# Designing a minibinder for a probable molybdenum cofactor guanylyltransferase

Target, from Chloroflexota: MLTVGILAGGRSQRMGQNKALMLFHGIPLIQRVANRVSSTATEINIISNEEPLYKFLNLPIFPDQIPQKGVLGGILTAFLRAGQSFVAPVGCDLPFISPALLNAELKIILESDVDIVIPESKNGLEPLHAVYRRSTCLPLVEKSILRGDNRIISWFDHALVRTLVLSEVSQFDPDPHIFLNLNYPDDFKQAEELSEQE

Starting binder: MKKKKIKELRALIAFLKIPIFPLELMIDFLEKMEEFSKKHGGDEKDEEKFDKLIDFLEAMLDKVYYFKWRANQELRRQQ

The predicted pose of the binder on its target:
């Protein structure tokens, strides 16, 4: 029912390092993300222009269909290459990505006519931990790219969006760290300490 | 009553559009400066400073888009 597209392009190489390949509890962060979504995903694709770096995952790897379009280009490719009707483009930097929350989002979108089911966090919307209806969202992303938009939610005004507030999110998965991103080396050590407490 | 609220919401949406382009310009400038620094011997601490500032500005831009989206959702509910 669900294709997960792990976005491993763009700014993943911050600080001269590829954070997707940095170790989290001894395994590459992108492998941890793939492992965590494997129970929910019917299909897992890697979106990257650097196929040799990710061959070890033994998952299909697709380069950007339209180069130089940033995260929206990655989302477009995730939608284009998806074999399922629903798609979750996800960040490779989410060590606590929640299969329970993704399952809940999938169930909600299956039972409704909305285009997007997306959690809200204290930081706003979480578009790289959300479920999208491929058929309606794909043309909207194409139009957004043609308009020159560079932010993920810039096209959401044209979509039917069901948001999940924090109280709803915690009912599906009580982990307070679901949306924690790892961007810098110091973040990894702190996040590893958090998972030891879980 | 609804006409006044609709007018206020449209004004808010227009106001929230104002910072978008300046923020995009600042981010683009910083990305180019970071690229220049990498080519000309910048170290990991310099790159981290650029990355953190860019992240801060992108978070601000995402908040502007988020509040604009929320205002549009409320505008649709009033119509």
């Amino acid at each position: 029912m669900l294709t997960v597209g792990i976005l491993a392009g763009g700014r993943s190489q911050r600080m001269g390092q590829n954070k997707a390949l940095m170790l989290f509890h001894g395994i590459p962060l992108i492998q941890r993300v793939a492992n965590r979504v494997s129970s929910t995903a019917t299909e897992i694709n890697i979106i990257s222009n650097e196929e040799p770096l990710y061959k070890f995952l033994n998952l299909p790897i697709f380069p950007d269909q339209i180069p130089q379009k940033g995260v929206l280009g990655g989302i477009l490719t995730a939608f284009l290459r998806a074999g399922q009707s629903f798609v979750a483009p996800v960040g490779c930097d989410l060590p606590f990505i929640s299969p329970a929350l993704l399952n809940a989002e999938l169930k909600i979108i299956l039972e409704s006519d909305v285009d997007i089911v997306i959690p809200e966090s204290k930081n706003g919307l979480e578009p790289l931990h959300a479920v999208y209806r491929r058929s309606t969202c794909l043309p909207l992303v194409e139009k957004s790219i043609l308009r020159g938009d560079n932010r993920i939610i810039s096209w959401f005004d044209h979509a039917l969006v069901r948001t999940l507030v924090l109280s709803e999110v915690s009912q599906f998965d009580p982990d307070p760290h679901i949306f924690l991103n790892l961007n810098y080396p110091d973040d990894f050590k702190q996040a590893e300490e958090l998972s030891e407490q879980e | 009553m609804k006409k006044k609220k609709i007018k206020e919401l449209r004004a808010l949406i227009a106001f929230l559009k104002i910072p978008i382009f300046p923020l995009e310009l600042m981010i683009d400038f910083l990305e180019k400066m970071e690229e220049f620094s990498k080519k000309h011997g910048g170290d990991e601490k310099d790159e981290e400073k650029f990355d953190k500032l860019i992240d801060f500005l992108e978070a601000m831009l995402d908040k502007v888009y988020y509040f604009k989206w929320r205002a549009n959702q409320e505008l649709r509910r009033q119509q």

The binder's second helix runs from target Arg11 and Arg14, past Arg151, to a hydrophobic patch (Leu125, Phe156, Val161) flanked by Glu120 and Asp157. All structures and outcomes here are model predictions, untested by experiment. Each mutant alters the best design so far, initially the starting binder.

## Mutant 1

Q: Binder Glu24 grazes target Asn150, and Leu61 packs against target Arg151. Which way does predicted affinity move with p.Glu24Lys and p.Leu61Arg?

A: Sharply downward. No reliable pose emerges, perhaps because Arg151 repels the added positive charges.

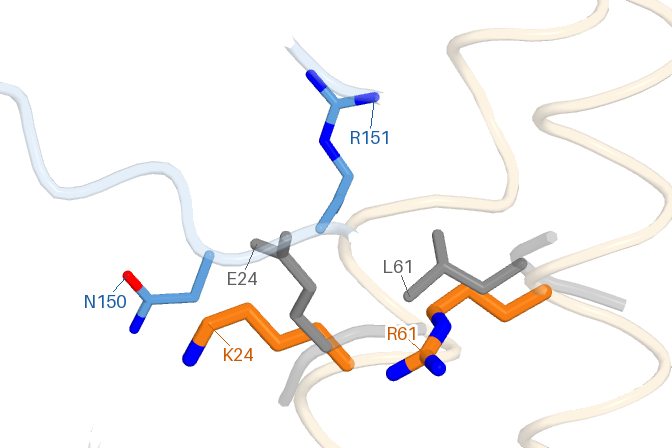
p.Leu61Arg and p.Glu24Lys near Asn150 and Arg151, with old side chains gray, new ones orange and target residues blue. The close-ups each come from a single predicted structure, whose polar contacts are dashed; some don't hold up in repeat predictions, and the text doesn't count them.

## Mutant 2

Q: Binder Glu47 hydrogen-bonds to target Gly16's backbone; Tyr65 lies against target Arg151, Ile153 and Ser154. Is predicted binding better or worse after p.Glu47Gln and p.Tyr65Asn?

A: Much worse. Gln47 loses contact. Asn65 hydrogen-bonds to Arg151 but leaves Ser154, and binder Glu58 and Asp62 lose their Arg151 salt bridges. Tyrosine's ring may organize this region.

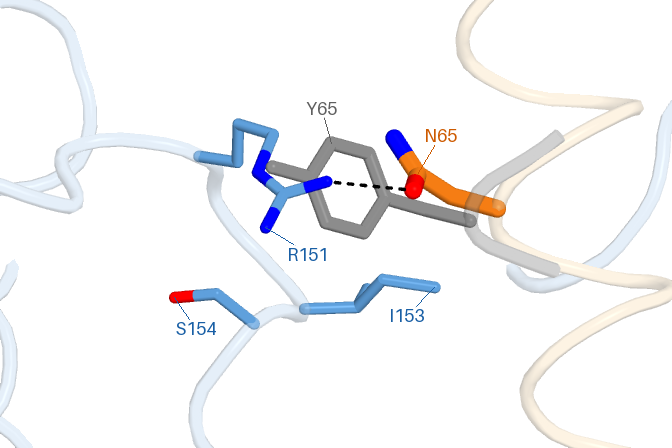
p.Tyr65Asn beside target Arg151, Ile153 and Ser154.

## Mutant 3

Q: Binder Asp51 touches target Arg14 and Tyr184; Trp69 covers the hydrophobic patch, Asp157 and Thr163. Do p.Asp51Glu and p.Trp69Phe improve predicted binding?

A: It appears so, and both are carried forward. Glu51 keeps only Arg14, while Phe69 retains everything except Asp157. The smaller ring may fit better, though either mutation could be responsible.

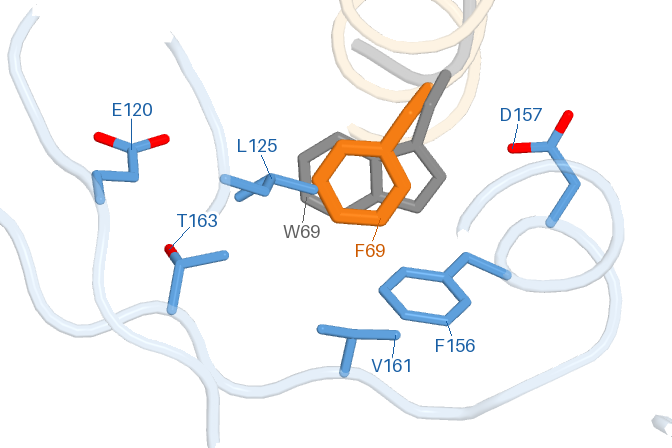
p.Trp69Phe among target Leu125, Phe156, Val161 and Thr163.

## Mutant 4

Q: Binder Glu58 pairs with target Arg11 and Arg151, Asp62 with Arg151; Tyr65 contacts target Ile153, and Phe69 the patch. Do p.Glu58Asp, p.Asp62Tyr, p.Tyr65Phe and p.Phe69Val tend to improve or spoil predicted binding?

A: They spoil it badly, leaving no dependable pose. Lost charge pairing and reduced hydrophobic packing may both contribute.

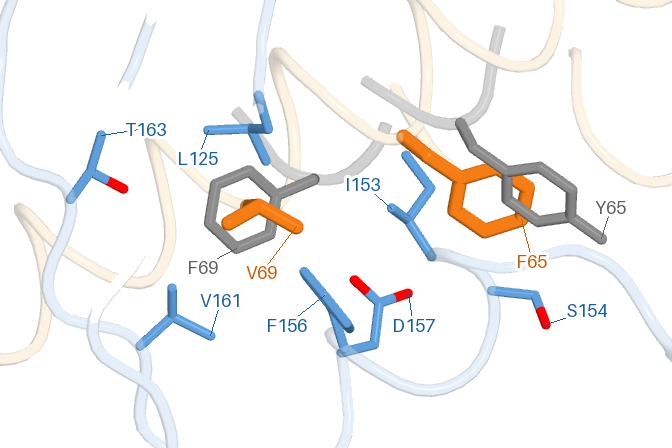
p.Phe69Val and p.Tyr65Phe near target Ile153 and Phe156.

## Mutant 5

Q: Binder Glu31 brushes target Arg11, Glu58 and Tyr65 meet target Arg151, and Phe69 occupies the patch. What is the predicted outcome of p.Glu31Ile, p.Glu58Ala, p.Tyr65Asn and p.Phe69Leu?

A: A large reduction, with placement uncertain. Removing both aromatic rings probably costs too much packing.

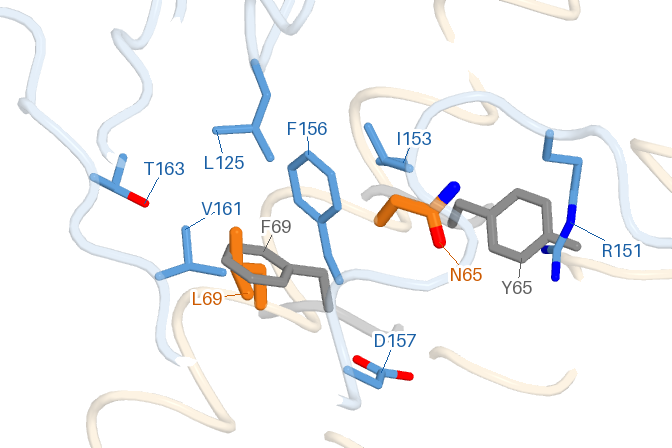
p.Phe69Leu and p.Tyr65Asn near target Arg151 and Phe156.

## Mutant 6

Q: Binder Ile27 skims target Asn150, Asp55 pairs with target Arg11 and Arg14, and Tyr66 and Arg70 engage target Glu120. Do p.Ile27Val, p.Asp55Glu, p.Tyr66Arg and p.Arg70Lys make a predicted gain-of-binding mutant?

A: No, it loses heavily, without a credible pose. The least conservative change, Arg66, removes a ring from target Gly124 and Leu125, a plausible cause.

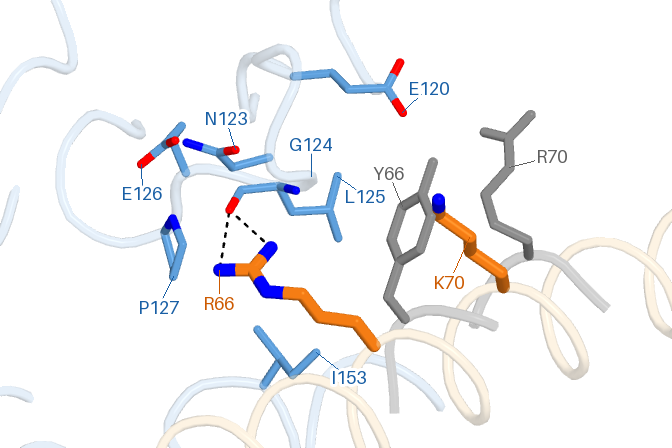
p.Tyr66Arg and p.Arg70Lys near target Glu120 and Leu125.

## Mutant 7

Q: Binder Lys3 and Arg10 lack steady contacts, Glu24 sits near like-charged target Asp149, and Arg70 pairs with target Glu120. Where does predicted affinity go with p.Lys3Glu, p.Arg10Lys, p.Glu24His and p.Arg70Lys?

A: Upward, and all four are carried forward. His24 and binder Tyr65 now hydrogen-bond to and pack against Asp149. Lys70 preserves the salt bridge; Glu3 and Lys10 make no lasting contact. Replacing repulsion with a hydrogen bond likely helps, though His24 is not tested alone.

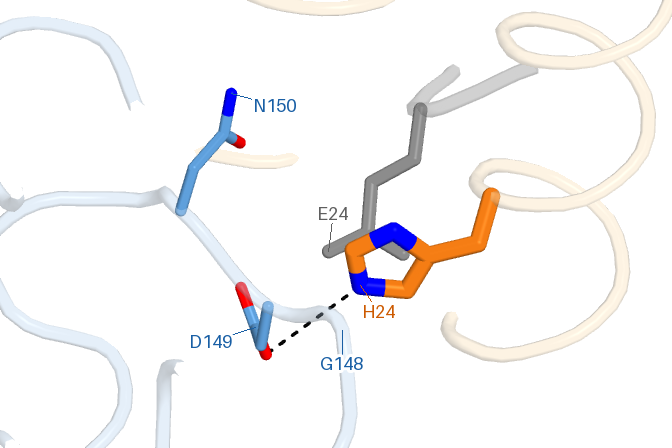
p.Glu24His beside target Gly148, Asp149 and Asn150.

## Mutant 8

Q: Binder His24, Glu58 and Lys70 engage target Asp149, Arg151 and Glu120 respectively; Phe69 covers the patch. Is predicted binding better or worse after p.His24Thr, p.Glu58Tyr, p.Phe69Tyr and p.Lys70Tyr?

A: Far worse. Tyr69 hydrogen-bonds to target Thr163 and Tyr70 to Glu120, but both salt bridges go, as do the Asp149 contacts. The new bonds apparently cannot compensate.

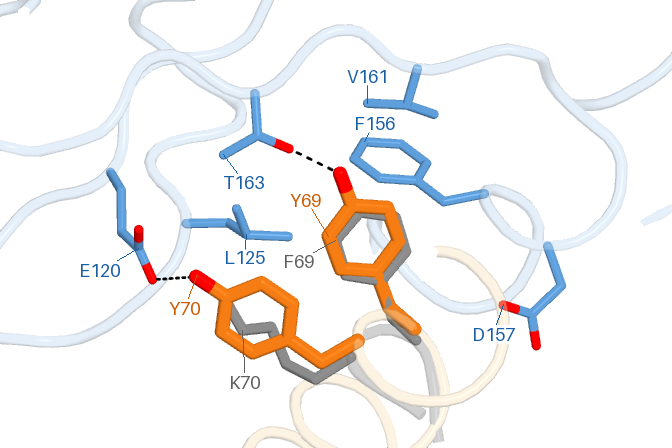
p.Phe69Tyr and p.Lys70Tyr near target Glu120 and Thr163.

## Mutant 9

Q: Binder His24 bonds to target Asp149; Leu12, Phe21 and Glu44 lack steady target contacts. Do p.Leu12Met, p.Phe21Gln, p.His24Phe and p.Glu44Pro improve predicted binding?

A: It appears not; binding worsens. Phe24 rests against target Gly148 and Asp149 but cannot donate histidine's hydrogen bond. The others still make no contact, though proline might disturb its helix.

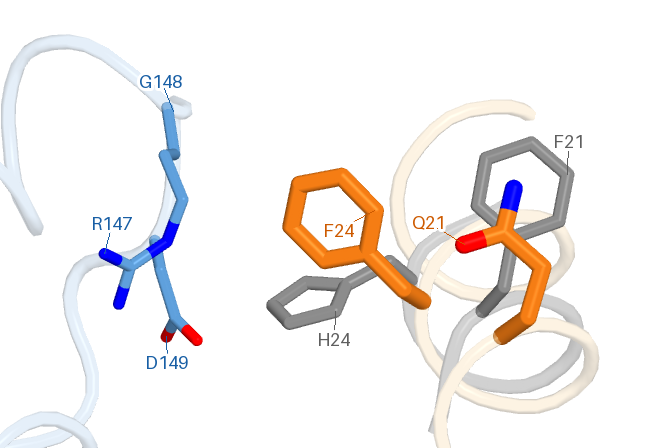
p.His24Phe and p.Phe21Gln near target Gly148 and Asp149.

## Mutant 10

Q: Binder Glu44 has no regular partner, while Asp62 pairs with target Arg151. Do p.Glu44Tyr and p.Asp62Arg tend to help or harm predicted binding?

A: They harm it greatly. The pose shifts: Tyr44 meets target Met15, Arg62 pairs with target Glu126, and binder His24 leaves Asp149. Repulsion from Arg151 may drive the move.

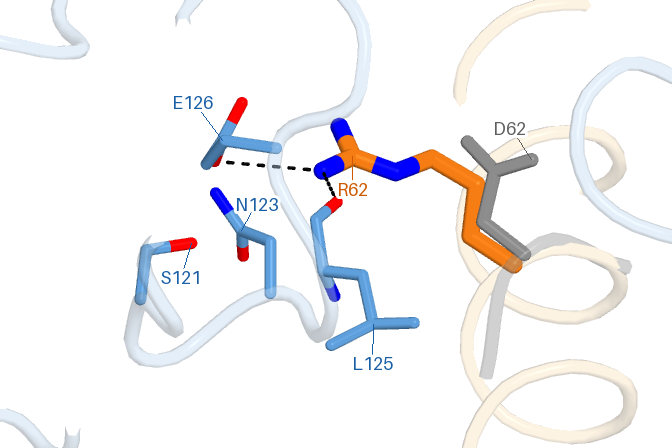
p.Asp62Arg near target Asn123, Leu125 and Glu126, with the earlier binder superimposed.

## Mutant 11

Q: Binder Ile27 has no steady contact; Leu61 leans on target Arg151. What is the predicted outcome of p.Ile27Val and p.Leu61Gln?

A: A reduction. Val27 makes no contact and Gln61 still meets Arg151, so contacts alone do not explain it. Leucine may better suit arginine's hydrocarbon stem.

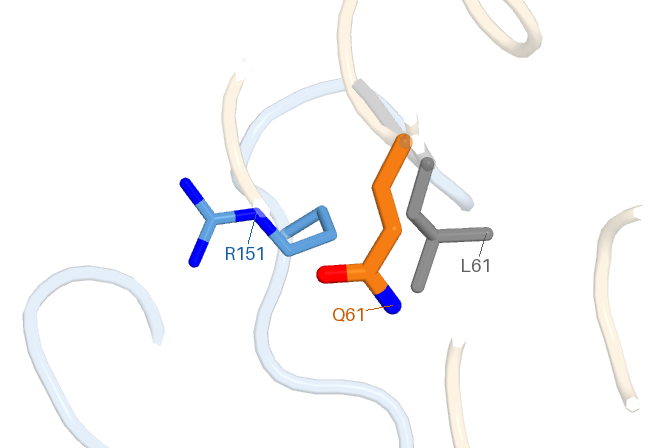
p.Leu61Gln beside target Arg151.

## Mutant 12

Q: Binder Glu58 and Asp62 pair with target Arg151, Tyr66 bonds to target Glu120, and Phe69 covers the patch. Do p.Glu58Asn, p.Asp62Asn, p.Tyr66Ile and p.Phe69Asn give a predicted gain of binding?

A: No, a severe loss, with no trustworthy pose. Stripping both acids and both rings probably removes too many anchors.

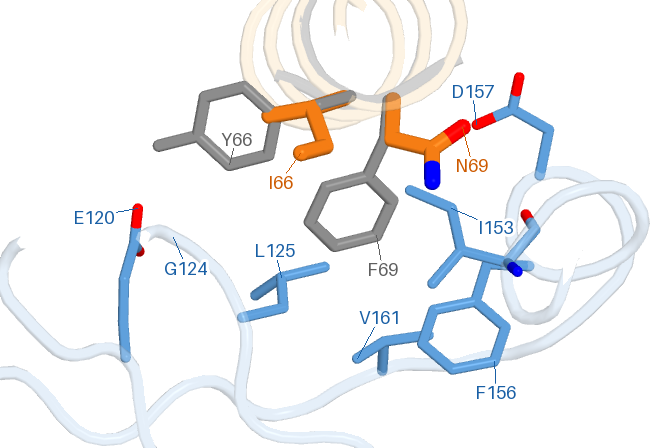
p.Phe69Asn and p.Tyr66Ile, overlaid on the earlier pose near target Glu120 and Phe156.

## Mutant 13

Q: Binder Lys52 lacks a steady partner; Glu58 packs and pairs with target Arg151. Which way does predicted affinity move with p.Lys52Asp and p.Glu58Gln?

A: It stays about level, and neither is kept. Asp52 makes no contact, while Gln58 retains the packing without the salt bridge, suggesting that this charge is dispensable.

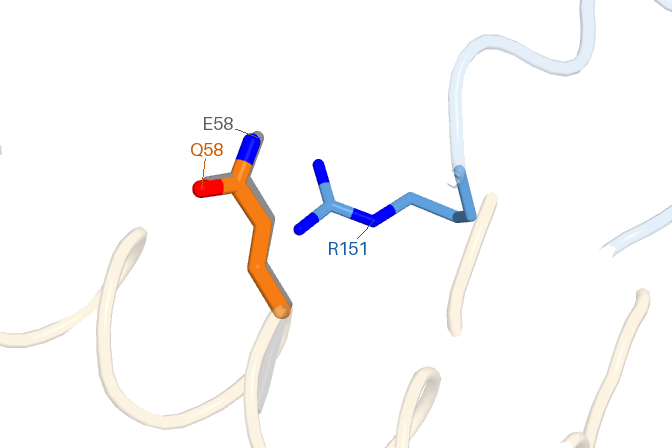
p.Glu58Gln beside target Arg151.

## Mutant 14

Q: Binder His24 bonds to target Asp149, and Leu61 contacts target Arg151. Is predicted binding better or worse after p.His24Phe and p.Leu61His?

A: Worse. Phe24 only grazes target Gly148, while His61 stays against Arg151. The lost hydrogen bond and the more polar residue at 61 may both matter.

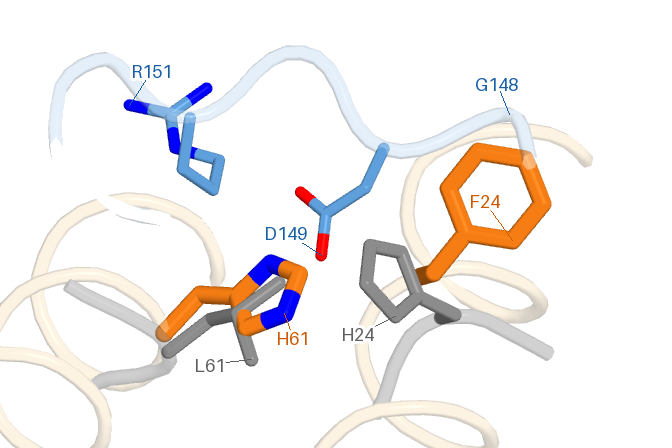
p.His24Phe and p.Leu61His near target Gly148, Asp149 and Arg151.

## Mutant 15

Q: Binder Glu44 lacks contacts, Glu58 pairs with target Arg151, Lys68 with target Asp157, and Phe69 covers the patch. Do p.Glu44Leu, p.Glu58Gln, p.Lys68Asn and p.Phe69Val improve predicted binding?

A: No, it worsens greatly. Leu44 finds no partner and Gln58 only packs. Val69 misses target Leu125 and Thr163, Asn68 scarcely reaches Asp157, and binder Asn72 releases it. The shorter side chains at 68 and 69 are likely responsible.

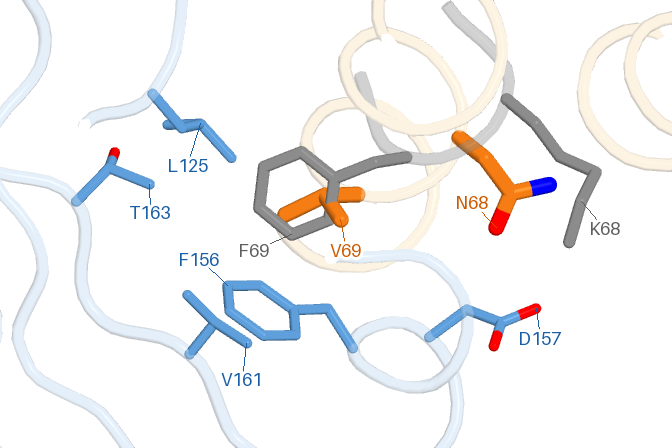
p.Phe69Val and p.Lys68Asn near target Phe156, Asp157 and Val161.

## Mutant 16

Q: Binder Lys52 has no steady contact; Arg76 hydrogen-bonds to the target backbone at Asp157 and Ala159. Do p.Lys52Asp and p.Arg76Lys tend to improve or spoil predicted binding?

A: Seemingly neither, and they are not kept. Asp52 stays unpartnered; Lys76 retains the Ala159 bond, which may suffice.

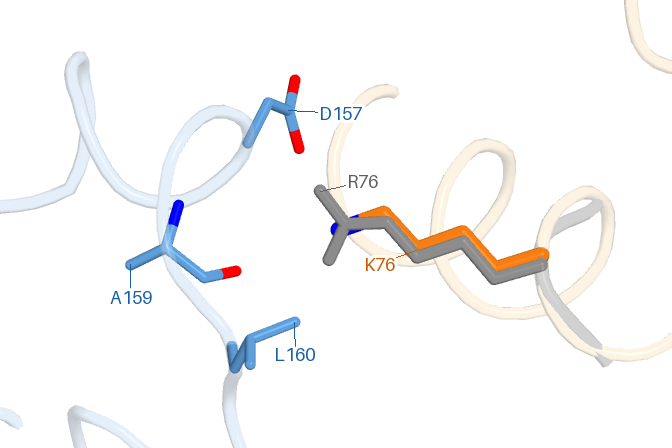
p.Arg76Lys beside target Asp157, Ala159 and Leu160.

## Mutant 17

Q: Binder Leu61 rests on target Arg151, and Arg76 bonds to target Asp157 and Ala159. What is the predicted outcome of p.Leu61Gln and p.Arg76Lys?

A: A reduction, despite new salt bridges to target Arg11 and Arg14. Gln61 keeps its contact, Lys76 only brushes its partners, and binder Tyr65 stops packing against target Asp149. Mutants 11 and 16 make Gln61 the likelier cause.

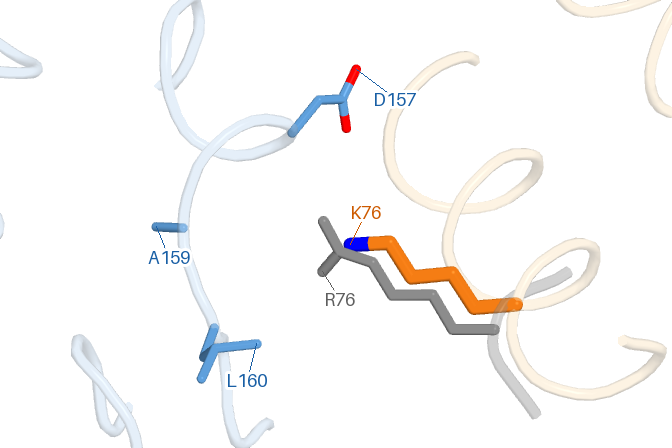
p.Arg76Lys near target Asp157 and Ala159.

## Mutant 18

Q: Binder Glu58 pairs with target Arg151, Tyr66 and Lys70 engage target Glu120, and Gln73 bonds to target Val161's backbone. Do p.Glu58Phe, p.Tyr66Asp, p.Lys70Gln and p.Gln73Glu give a predicted gain of binding?

A: No, a steep loss, with no convincing pose. Adding acids and removing a positive charge around Glu120 probably creates repulsion.

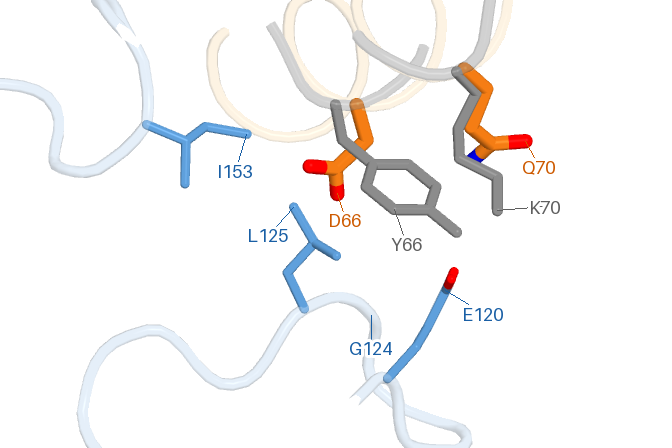
p.Tyr66Asp and p.Lys70Gln, overlaid on the earlier pose near target Glu120 and Leu125.

## What this target wants

Mutant 7, which includes mutant 3's mutations, is the best overall. It has a confidently modelled interface and is predicted to bind far better than the starting design.

Final binder: MKEKKIKELKALIAFLKIPIFPLHLMIDFLEKMEEFSKKHGGDEKDEEKFEKLIDFLEAMLDKVYYFKFKANQELRRQQ

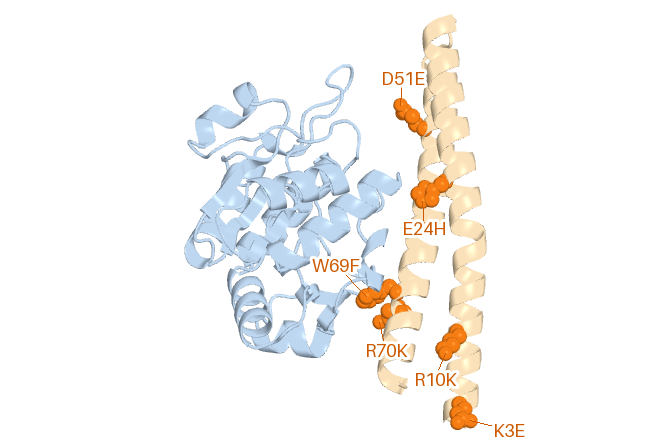
The final complex, with the target pale blue, the binder pale orange and changed side chains as orange spheres.

The predictions favor an aromatic core on the binder's second helix: Phe69 on the hydrophobic patch, Tyr65 against target Asp149 and Ile153, and Tyr66 against target Glu120 and Leu125. Target Arg151 appears to want hydrophobic Leu61 and acidic Asp62, while position 58 tolerates glutamine.

Around this core, the models favor hydrogen-bond donors and positive charges facing the target's acids: His24 for Asp149, Lys70 for Glu120, and Lys68 and Asn72 for Asp157. Binder Gln73 and Arg76 add bonds to the target backbone.

Because mutations come in groups, individual roles remain inferences. The predictions argue against small replacements for the core rings, polar residues at 61, phenylalanine at 24, positive charges facing Arg151, and acids facing Asp149 or Glu120.